Mutating a minibinder against a Desulfovibrio piger antirestriction protein

A glutamate sits in the short loop between two helices of the target, an antirestriction protein from Desulfovibrio piger, and a 73-residue minibinder is modeled around it. Structures and binding effects here are all computed, and none has been checked by experiment.

Target: MQIKDSIVAREAMMTSIIKHFGEVAPMVEHNVFSWMNFLSEDYDGGMWDYHELSNGGFYMTPPAGMYKVHQKGNMFCEVISAQLAGIIATYFSLYSLSLRDYEDAEFYYKYICLLNEYIDQLDPKSRKLVLSALD

Starting binder: MEKFKKYESPEEIIEALKKRYNEFMEMYENNDKEAAKERFKEFLEAILEYLKEEQGLTEEEVKEIKEGLLKFI

A model of the two together, with the target as the first chain:
């Protein structure tokens, strides 16, 4: 079954992120921004989009464009789309929160698993880029 | 249906949200903390509405929680 990716309308963004993450939504959002800033010198802020996935997943994307993403831990360094950069930054945000907040770890892991399902359906080149960055 | 722990009282919610506020503020440098407070306040109304619906809070309970948090923030 193919997972549908829908951009959340501006007026529904707060409702969307709170519905997914409740009281930890501020931390999730900010941690995504922090990861994006860490991963890419090209990132200079701007208006992000929220994505609802039809499997129940969620991720965020930076402003449209291309980003040089440098994951220093595994030597990944590639110029990739805002969509892929957003998937990577969201993944790292959820993963790092899952390690720091043991009490909520199962909840964050649920969303990581939903995002993994979406990553698996990406075209082979995009999937390889994302998985290489996350390795 | 439940994203996180079901709370047993307004007092427990206040303490949980104080903890979340402190966690959020730790993510910011000192010169960014005023903007961080304002961003958290933007989330707070929606978080309280979410908790009201998910946990069956009364309007008085929501008011109590909001007042307790705003004194702390």
């Amino acid at each position: 079954m193919q997972i549908k990716d829908s951009i959340v309308a501006r007026e529904a963004m707060m409702t969307s992120i709170i519905k997914h993450f409740g009281e930890v939504a501020p931390m999730v959002e900010h941690n995504v921004f922090s990861w994006m800033n860490f991963l890419s010198e090209d990132y200079d802020g701007g208006m992000w989009d929220y994505h609802e996935l039809s499997n129940g997943g969620f991720y965020m994307t930076p402003p449209a464009g291309m980003y040089k993403v440098h994951q220093k831990g595994n030597m990944f360094c590639e110029v990739i789309s805002a969509q892929l950069a957003g998937i990577i930054a969201t993944y790292f945000s959820l993963y790092s929160l899952s390690l720091r907040d043991y009490e909520d770890a199962e909840f964050y892991y649920k969303y990581i698993c939903l995002l993994n399902e979406y990553i698996d359906q990406l075209d082979p080149k995009s999937r390889k880029l994302v998985l290489s960055a996350l390795d | 249906m439940e994203k996180f722990k079901k709370y047993e009282s307004p007092e427990e919610i206040i303490e949980a949200l104080k903890k979340r506020y402190n966690e959020f503020m730790e993510m910011y440098e000192n010169n960014d903390k005023e903007a961080a407070k304002e961003r958290f306040k933007e989330f707070l109304e929606a978080i309280l509405e979410y908790l009201k619906e998910e946990q069956g809070l009364t309007e008085e309970e929501v008011k109590e929680i909001k007042e307790g948090l705003l004194k702390f923030i």

That glutamate is target E23. Before it, a helix carries M14 and I18; after it, another carries P26, M27, E29 and H30. Target D101, D104 and F107 lie nearby. The binder meets this surface with its N-terminal loop and two helices. Each design is made from the incumbent, the best binder so far, and compared with it. Mutated positions are always the binder's.

Design 1. K3→E and Y7→H alter the N-terminal loop, where K3 hydrogen-bonds to the backbone of target K19 and rests on F107, and Y7 packs and hydrogen-bonds with target E23. The pair is predicted to be tolerated, with no real change, and the starting binder stays the incumbent. Neither new residue keeps a steady target contact, which suggests that the old contacts contribute little in this setting.

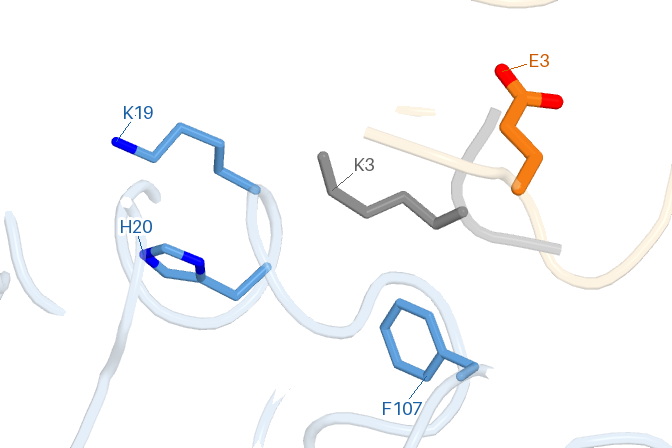
K3→E beside target K19, H20 and F107, with the old side chain in gray, the new one in orange and target residues in blue. Throughout, dashed lines are the polar contacts of just the one model drawn; the text goes by what most predictions agree on, which may be fewer bonds.

Design 2. K3→A shortens the same lysine, while E23→V removes a helix 1 carboxylate lying close to the like-charged target D101. The prediction comes out level, and neither mutation is kept. A3 still reaches target F107, now joined by binder M1, and V23 only grazes target M27 and R100. Easing the charge repulsion brings no visible gain in this pairing.

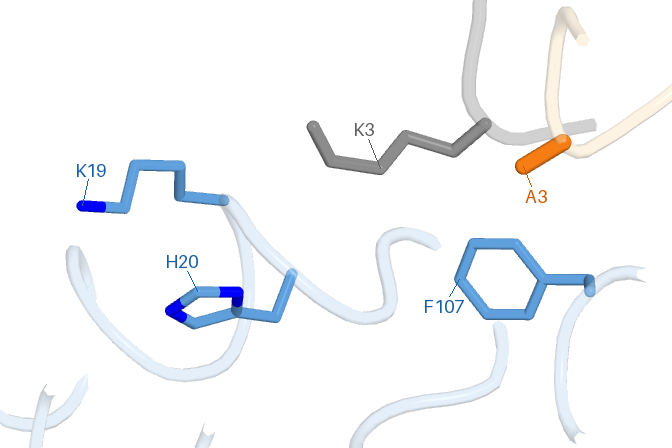
K3→A with target K19, H20 and F107.

Design 3. In helix 2, F40→L replaces a ring lying against target P26, and L51→F enlarges a residue at the fringe of target E23. Together they are expected to hurt binding, and both are dropped. L40 scarcely reaches the proline, and F51 gets no better hold on E23. Binder R20 also loses target M27, and binder A46 loses I18. Aromatic rings stack well on proline, so losing F40 is a plausible cause, though crowding by F51 could contribute.

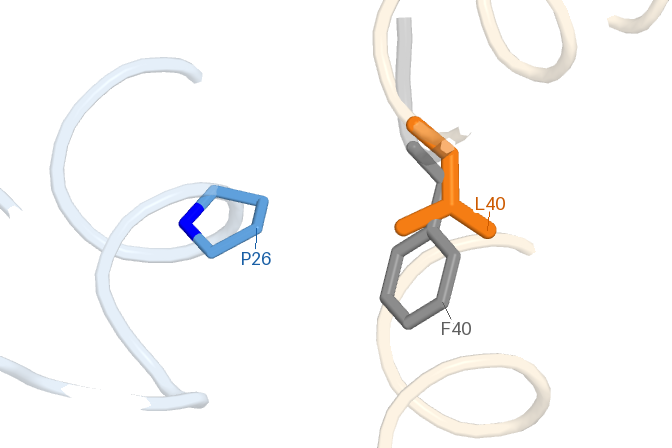
F40→L with target P26.

Design 4. F24→L changes a helix 1 residue resting on target P26 and M27, and R39→L removes a helix 2 salt bridge to target E29. This design comes out behind in the prediction and is set aside. L24 keeps both partners and L39 packs against P26, but binder F40 loses that proline and binder M27 loses its backbone hydrogen bond to target H30. Disturbed packing around P26 may be responsible; the two mutations cannot be separated here.

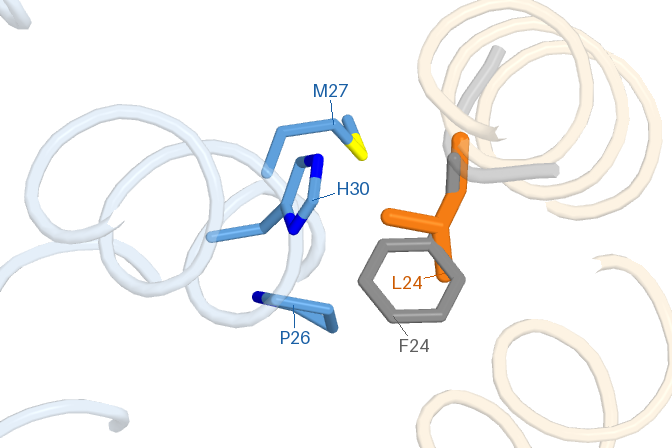
F24→L with target P26, M27 and H30.

Design 5. F43→L acts alone on the helix 2 ring that spans target M14, I18, A25, P26 and E29. The mutation is predicted to be damaging, so F43 stays. Leucine reaches only M14 and P26, and binder A46 slips off M14. This largely nonpolar patch between the target helices apparently needs a broader side chain than leucine.

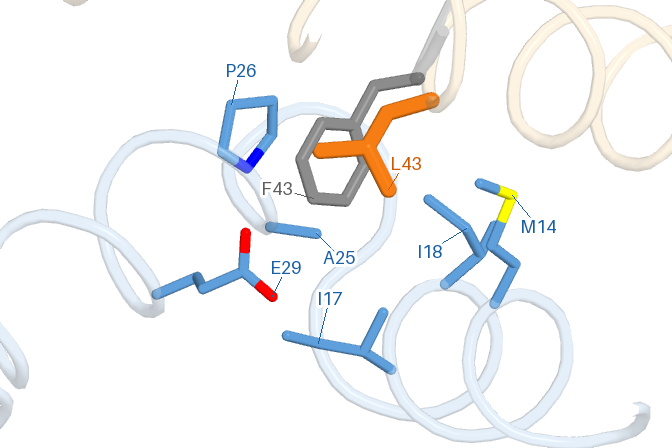
F43→L with target M14, I17, I18, A25, P26 and E29.

Design 6. F4→M replaces a loop ring touching target E23, V24, D104 and F107, and F24→L again replaces the ring on target P26 and M27. Predicted binding is about unchanged, and the incumbent stands. M4 retains the nonpolar partners V24 and F107, while L24 keeps its pair and adds H30. Leucine can evidently serve at position 24, which turns suspicion in design 4 toward R39→L or the combination.

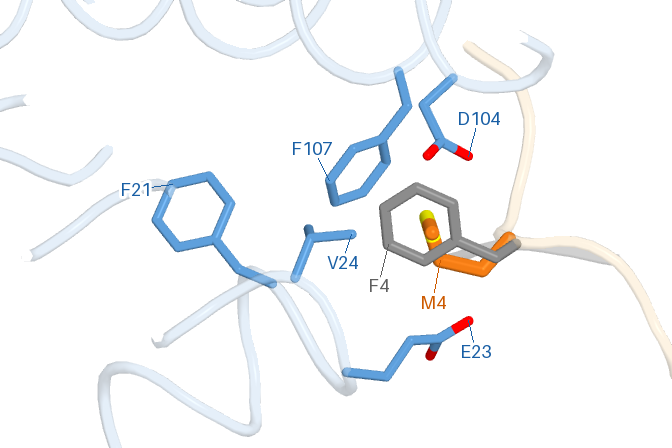
F4→M with target F21, E23, V24, D104 and F107.

Design 7. R20→E reverses the charge of a helix 1 residue that packs on target E23, V24 and M27 and forms salt bridges with E23, D101 and D104. With it comes I47→V, trimming a helix 2 contact with target I18, E23 and P26. The pair is expected to hurt severely and is discarded. E20 touches only E23, and V47 no longer reaches P26. A carboxylate facing an acidic cluster should be repelled, but the thinner packing at position 47 could matter as well.

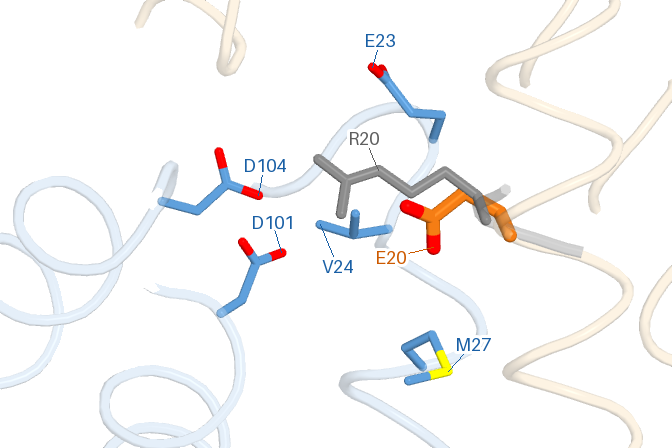
R20→E with target E23, V24, M27, D101 and D104.

Design 8. F4→A strips away the ring on target E23, V24, D104 and F107, and R39→N gives up the salt bridge to target E29. In the prediction these are tolerated without gain, so neither is carried forward. Both new side chains lack steady target contacts, while binder M1 settles on F107, perhaps compensating. The E29 salt bridge looks dispensable, and its loss alone is unlikely to explain design 4.

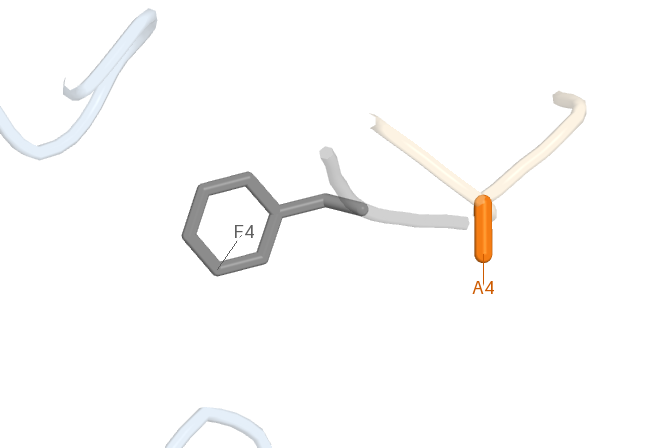
F4→A, with the old binder laid onto the new pose and no target residue near enough to draw.

Design 9. K3→R exchanges the lysine on target K19 and F107 for another cation, and Y28→T shrinks a loop residue that packs and hydrogen-bonds with target H30. The design comes out ahead in the prediction and becomes the incumbent. R3 lies against target F21 and F107, while T28 barely meets H30. Binder F24 picks up H30, and M1 gains target K110. Arginine's flat guanidinium group suits aromatic neighbors, but the gain could equally come from the room T28 leaves.

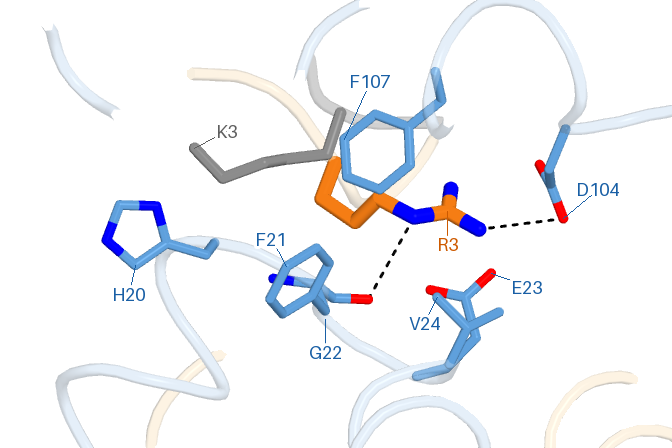
K3→R with target H20, F21, G22, E23, V24, D104 and F107.

Design 10. F24→V puts a small branched side chain in place of the ring now touching target P26, M27 and H30. The expected effect is neutral, and F24 is retained. Valine keeps the same partners. Elsewhere, binder T28 gains a hydrogen bond to target H30, while binder K19 loses a salt bridge to target E103. As with leucine, nonpolar contact seems sufficient at position 24.

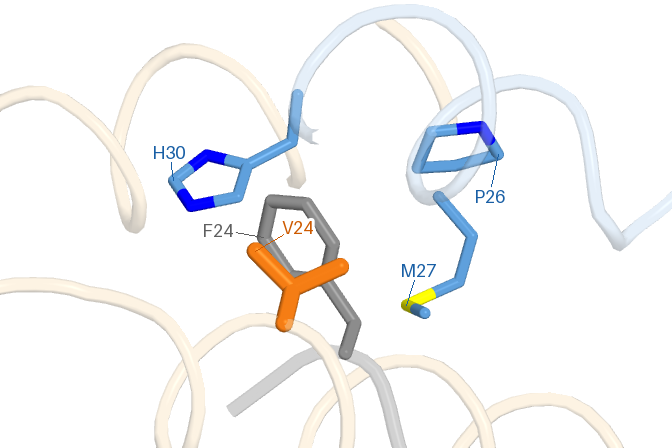
F24→V with target P26, M27 and H30.

Design 11. R20→A removes the arginine that packs on target E23, V24 and M27 and pairs with E23, D101 and D104. This is predicted to be advantageous, and A20 joins the incumbent. Alanine touches only target E23, and binder E23 now packs against target M27. The salt bridges may not have repaid the cost of confining and desolvating a long charged side chain, and a methyl group may let the helix seat better. Their loss therefore probably does not explain design 7, leaving the added negative charge or V47.

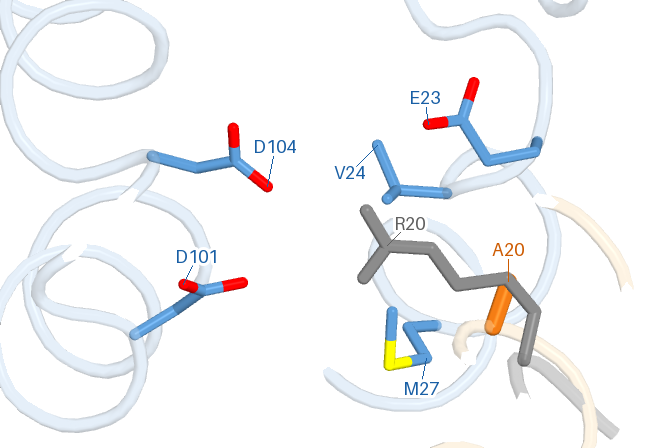
R20→A with target E23, V24, M27, D101 and D104.

Design 12. F43→W enlarges the ring covering target M14, I17, I18, A25, P26 and E29, and A46→F enlarges its neighbor one helical turn along, which touches M14. The pair is expected to help binding, and both enter the incumbent. The new rings keep the same partners, while binder K19 gains a salt bridge to target D101 and binder E54 reaches target T15. Fuller coverage of the nonpolar patch would fit the setback with leucine at 43, although neither mutation can be credited alone.

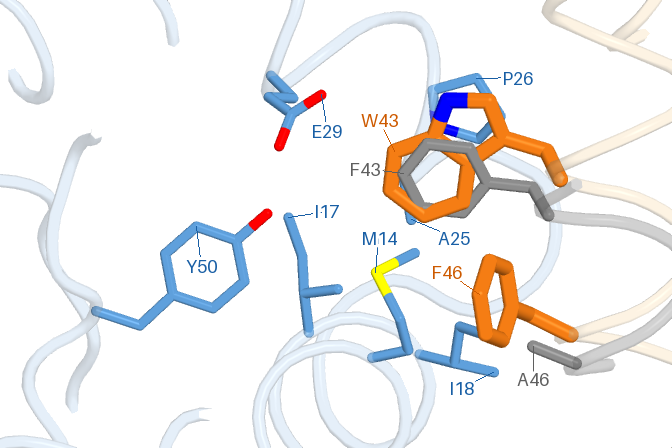
F43→W and A46→F with target M14, I17, I18, A25, P26, E29 and Y50.

Design 13. F4→Y adds a hydroxyl to a ring that now lies on target I18, G22 and E23, and A16→L enlarges a helix 1 contact with target E23. The prediction puts this design behind, so the incumbent holds. Y4 hydrogen-bonds to the backbone of E23 but leaves I18, and L16 still touches E23. Binder Y7 loses that glutamate altogether, and E54 loses target T15. Extra bulk around the target loop may displace existing contacts, a cost the new hydrogen bond does not appear to cover.

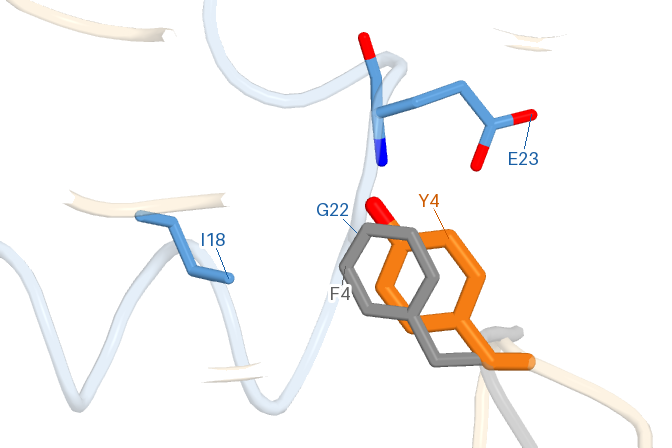
F4→Y with target I18, G22 and E23.

Design 14. K6→P replaces a loop lysine that only brushes target D104, and I47→V shortens the residue packed against target I18. Predicted damage is large, and both are rejected. P6 has no steady target contact, and V47 still meets I18. Binder Y7 and A16 lose target E23, and binder Y50 loses T15. Proline may distort the loop, but valine at 47 has now accompanied two large setbacks, hinting that isoleucine's extra carbon matters.

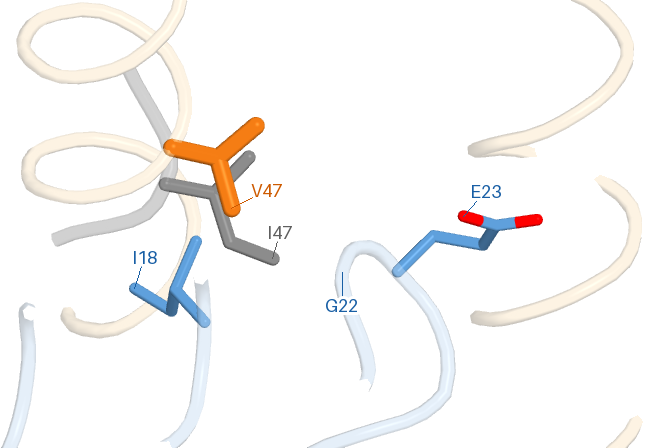
I47→V with target I18, G22 and E23.

Design 15. M27→H changes the helix 1 methionine lying across target M27, H30 and N31, and I47→Q makes the contact with target I18 polar. This design falls far behind in the prediction and is not kept. H27 hydrogen-bonds to target R100 and Q47 to the backbone of G22, yet binder R3, F4 and Y7 all lose their packing on target E23. The new polar bonds seem a poor exchange for nonpolar fit, with the blame unresolved between the positions.

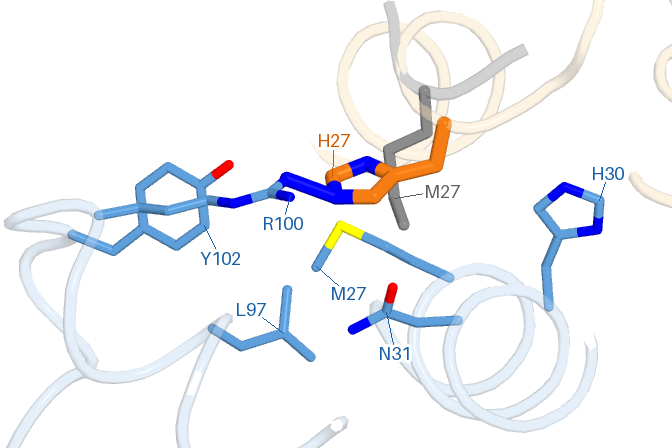
M27→H with target M27, H30, N31, L97, R100 and Y102.

Design 16. M27→L alone replaces the methionine on target M27, H30 and N31. It is predicted to be tolerated, with no clear benefit, and methionine stays. Leucine keeps target M27 and exchanges H30 and N31 for R100. An aliphatic side chain of similar size seems adequate, even with different partners.

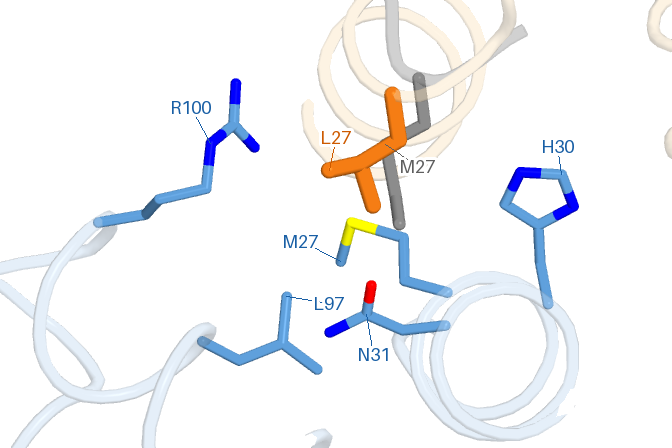
M27→L with target M27, H30, N31, L97 and R100.

Design 17. M27→W brings a large ring to that same position, and E54→I replaces the helix 2 glutamate touching target T15. The combination is expected to hurt badly, leaving the incumbent in place. W27 packs on target M27, N31, L97 and R100 and hydrogen-bonds to N31, whereas I54 has no steady contact. Binder Y7 and A16 lose target E23. The indole may lever the binder away from the target loop, though I54 could share the cost.

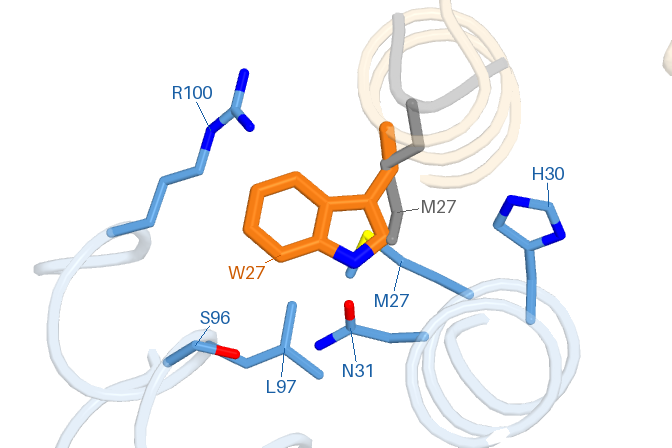
M27→W with target M27, H30, N31, S96, L97 and R100.

Design 18. M27→W is paired with R3→S, removing an arginine that now packs on target F21, G22, E23, V24 and F107 and forms salt bridges with E23 and D104. The prediction is strongly damaging, and neither mutation is adopted. S3 only skims F107, and binder F4 shifts onto target F21, V24 and D104. W27 again reaches L97 and R100, and binder Y7 and A16 again lose target E23. That repeated pattern implicates tryptophan, without excluding a cost from losing R3.

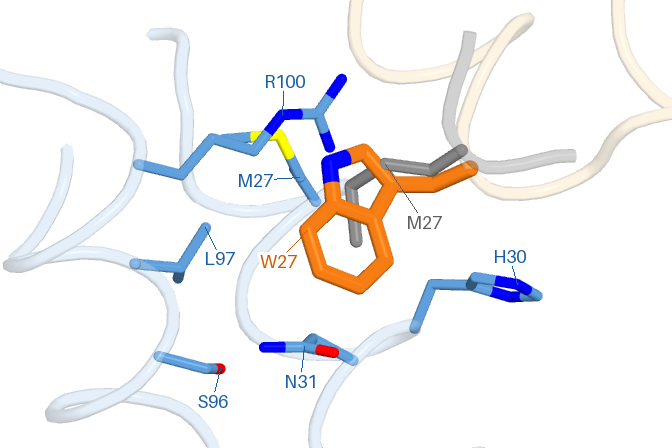
M27→W with target M27, H30, N31, S96, L97 and R100 in the design also carrying R3→S.

The best binder overall is design 12, carrying K3→R, R20→A, Y28→T, F43→W and A46→F. It comes out far ahead of the start in the prediction, and its interface is modeled with confidence.

Final binder: MERFKKYESPEEIIEALKKAYNEFMEMTENNDKEAAKERFKEWLEFILEYLKEEQGLTEEEVKEIKEGLLKFI

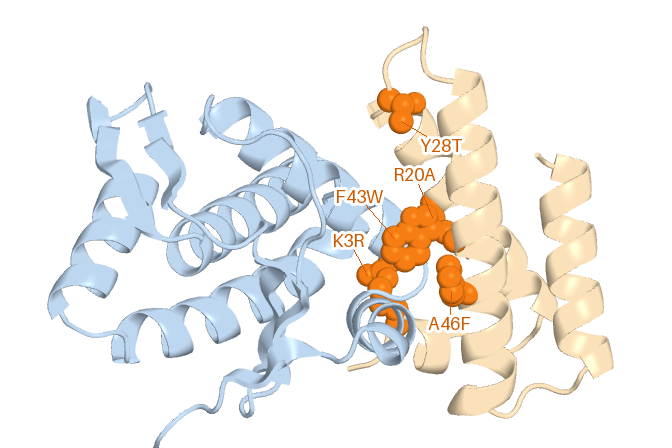
The final complex, with the target in pale blue, the binder in pale orange and side chains that differ from the start as orange spheres.

The predictions favor broad nonpolar coverage of target M14, I17, I18, A25 and P26. Binder position 43 carries much of this and prefers an aromatic ring to leucine, with W43 beside F46 the best combination tried. Keeping F40 on target P26 and I47 on target I18 also looks prudent, although the evidence comes only from paired mutations.

Around target E23, the models favor alanine over arginine at binder position 20, despite the salt bridges given up. They also favor R3, which lies along target F21 and F107, in combination with T28. Against target M27, binder position 27 accepts methionine or leucine, and position 24 accepts phenylalanine, leucine or valine. The salt bridge from binder R39 to target E29 appears optional.

The predictions argue against leucine at binder position 43 and, less directly, against glutamate at 20, histidine or tryptophan at 27, valine or glutamine at 47, proline at 6, and added bulk at 4 and 16 together. New hydrogen bonds do not rescue the modeled designs in which the binder loses its packing around target E23.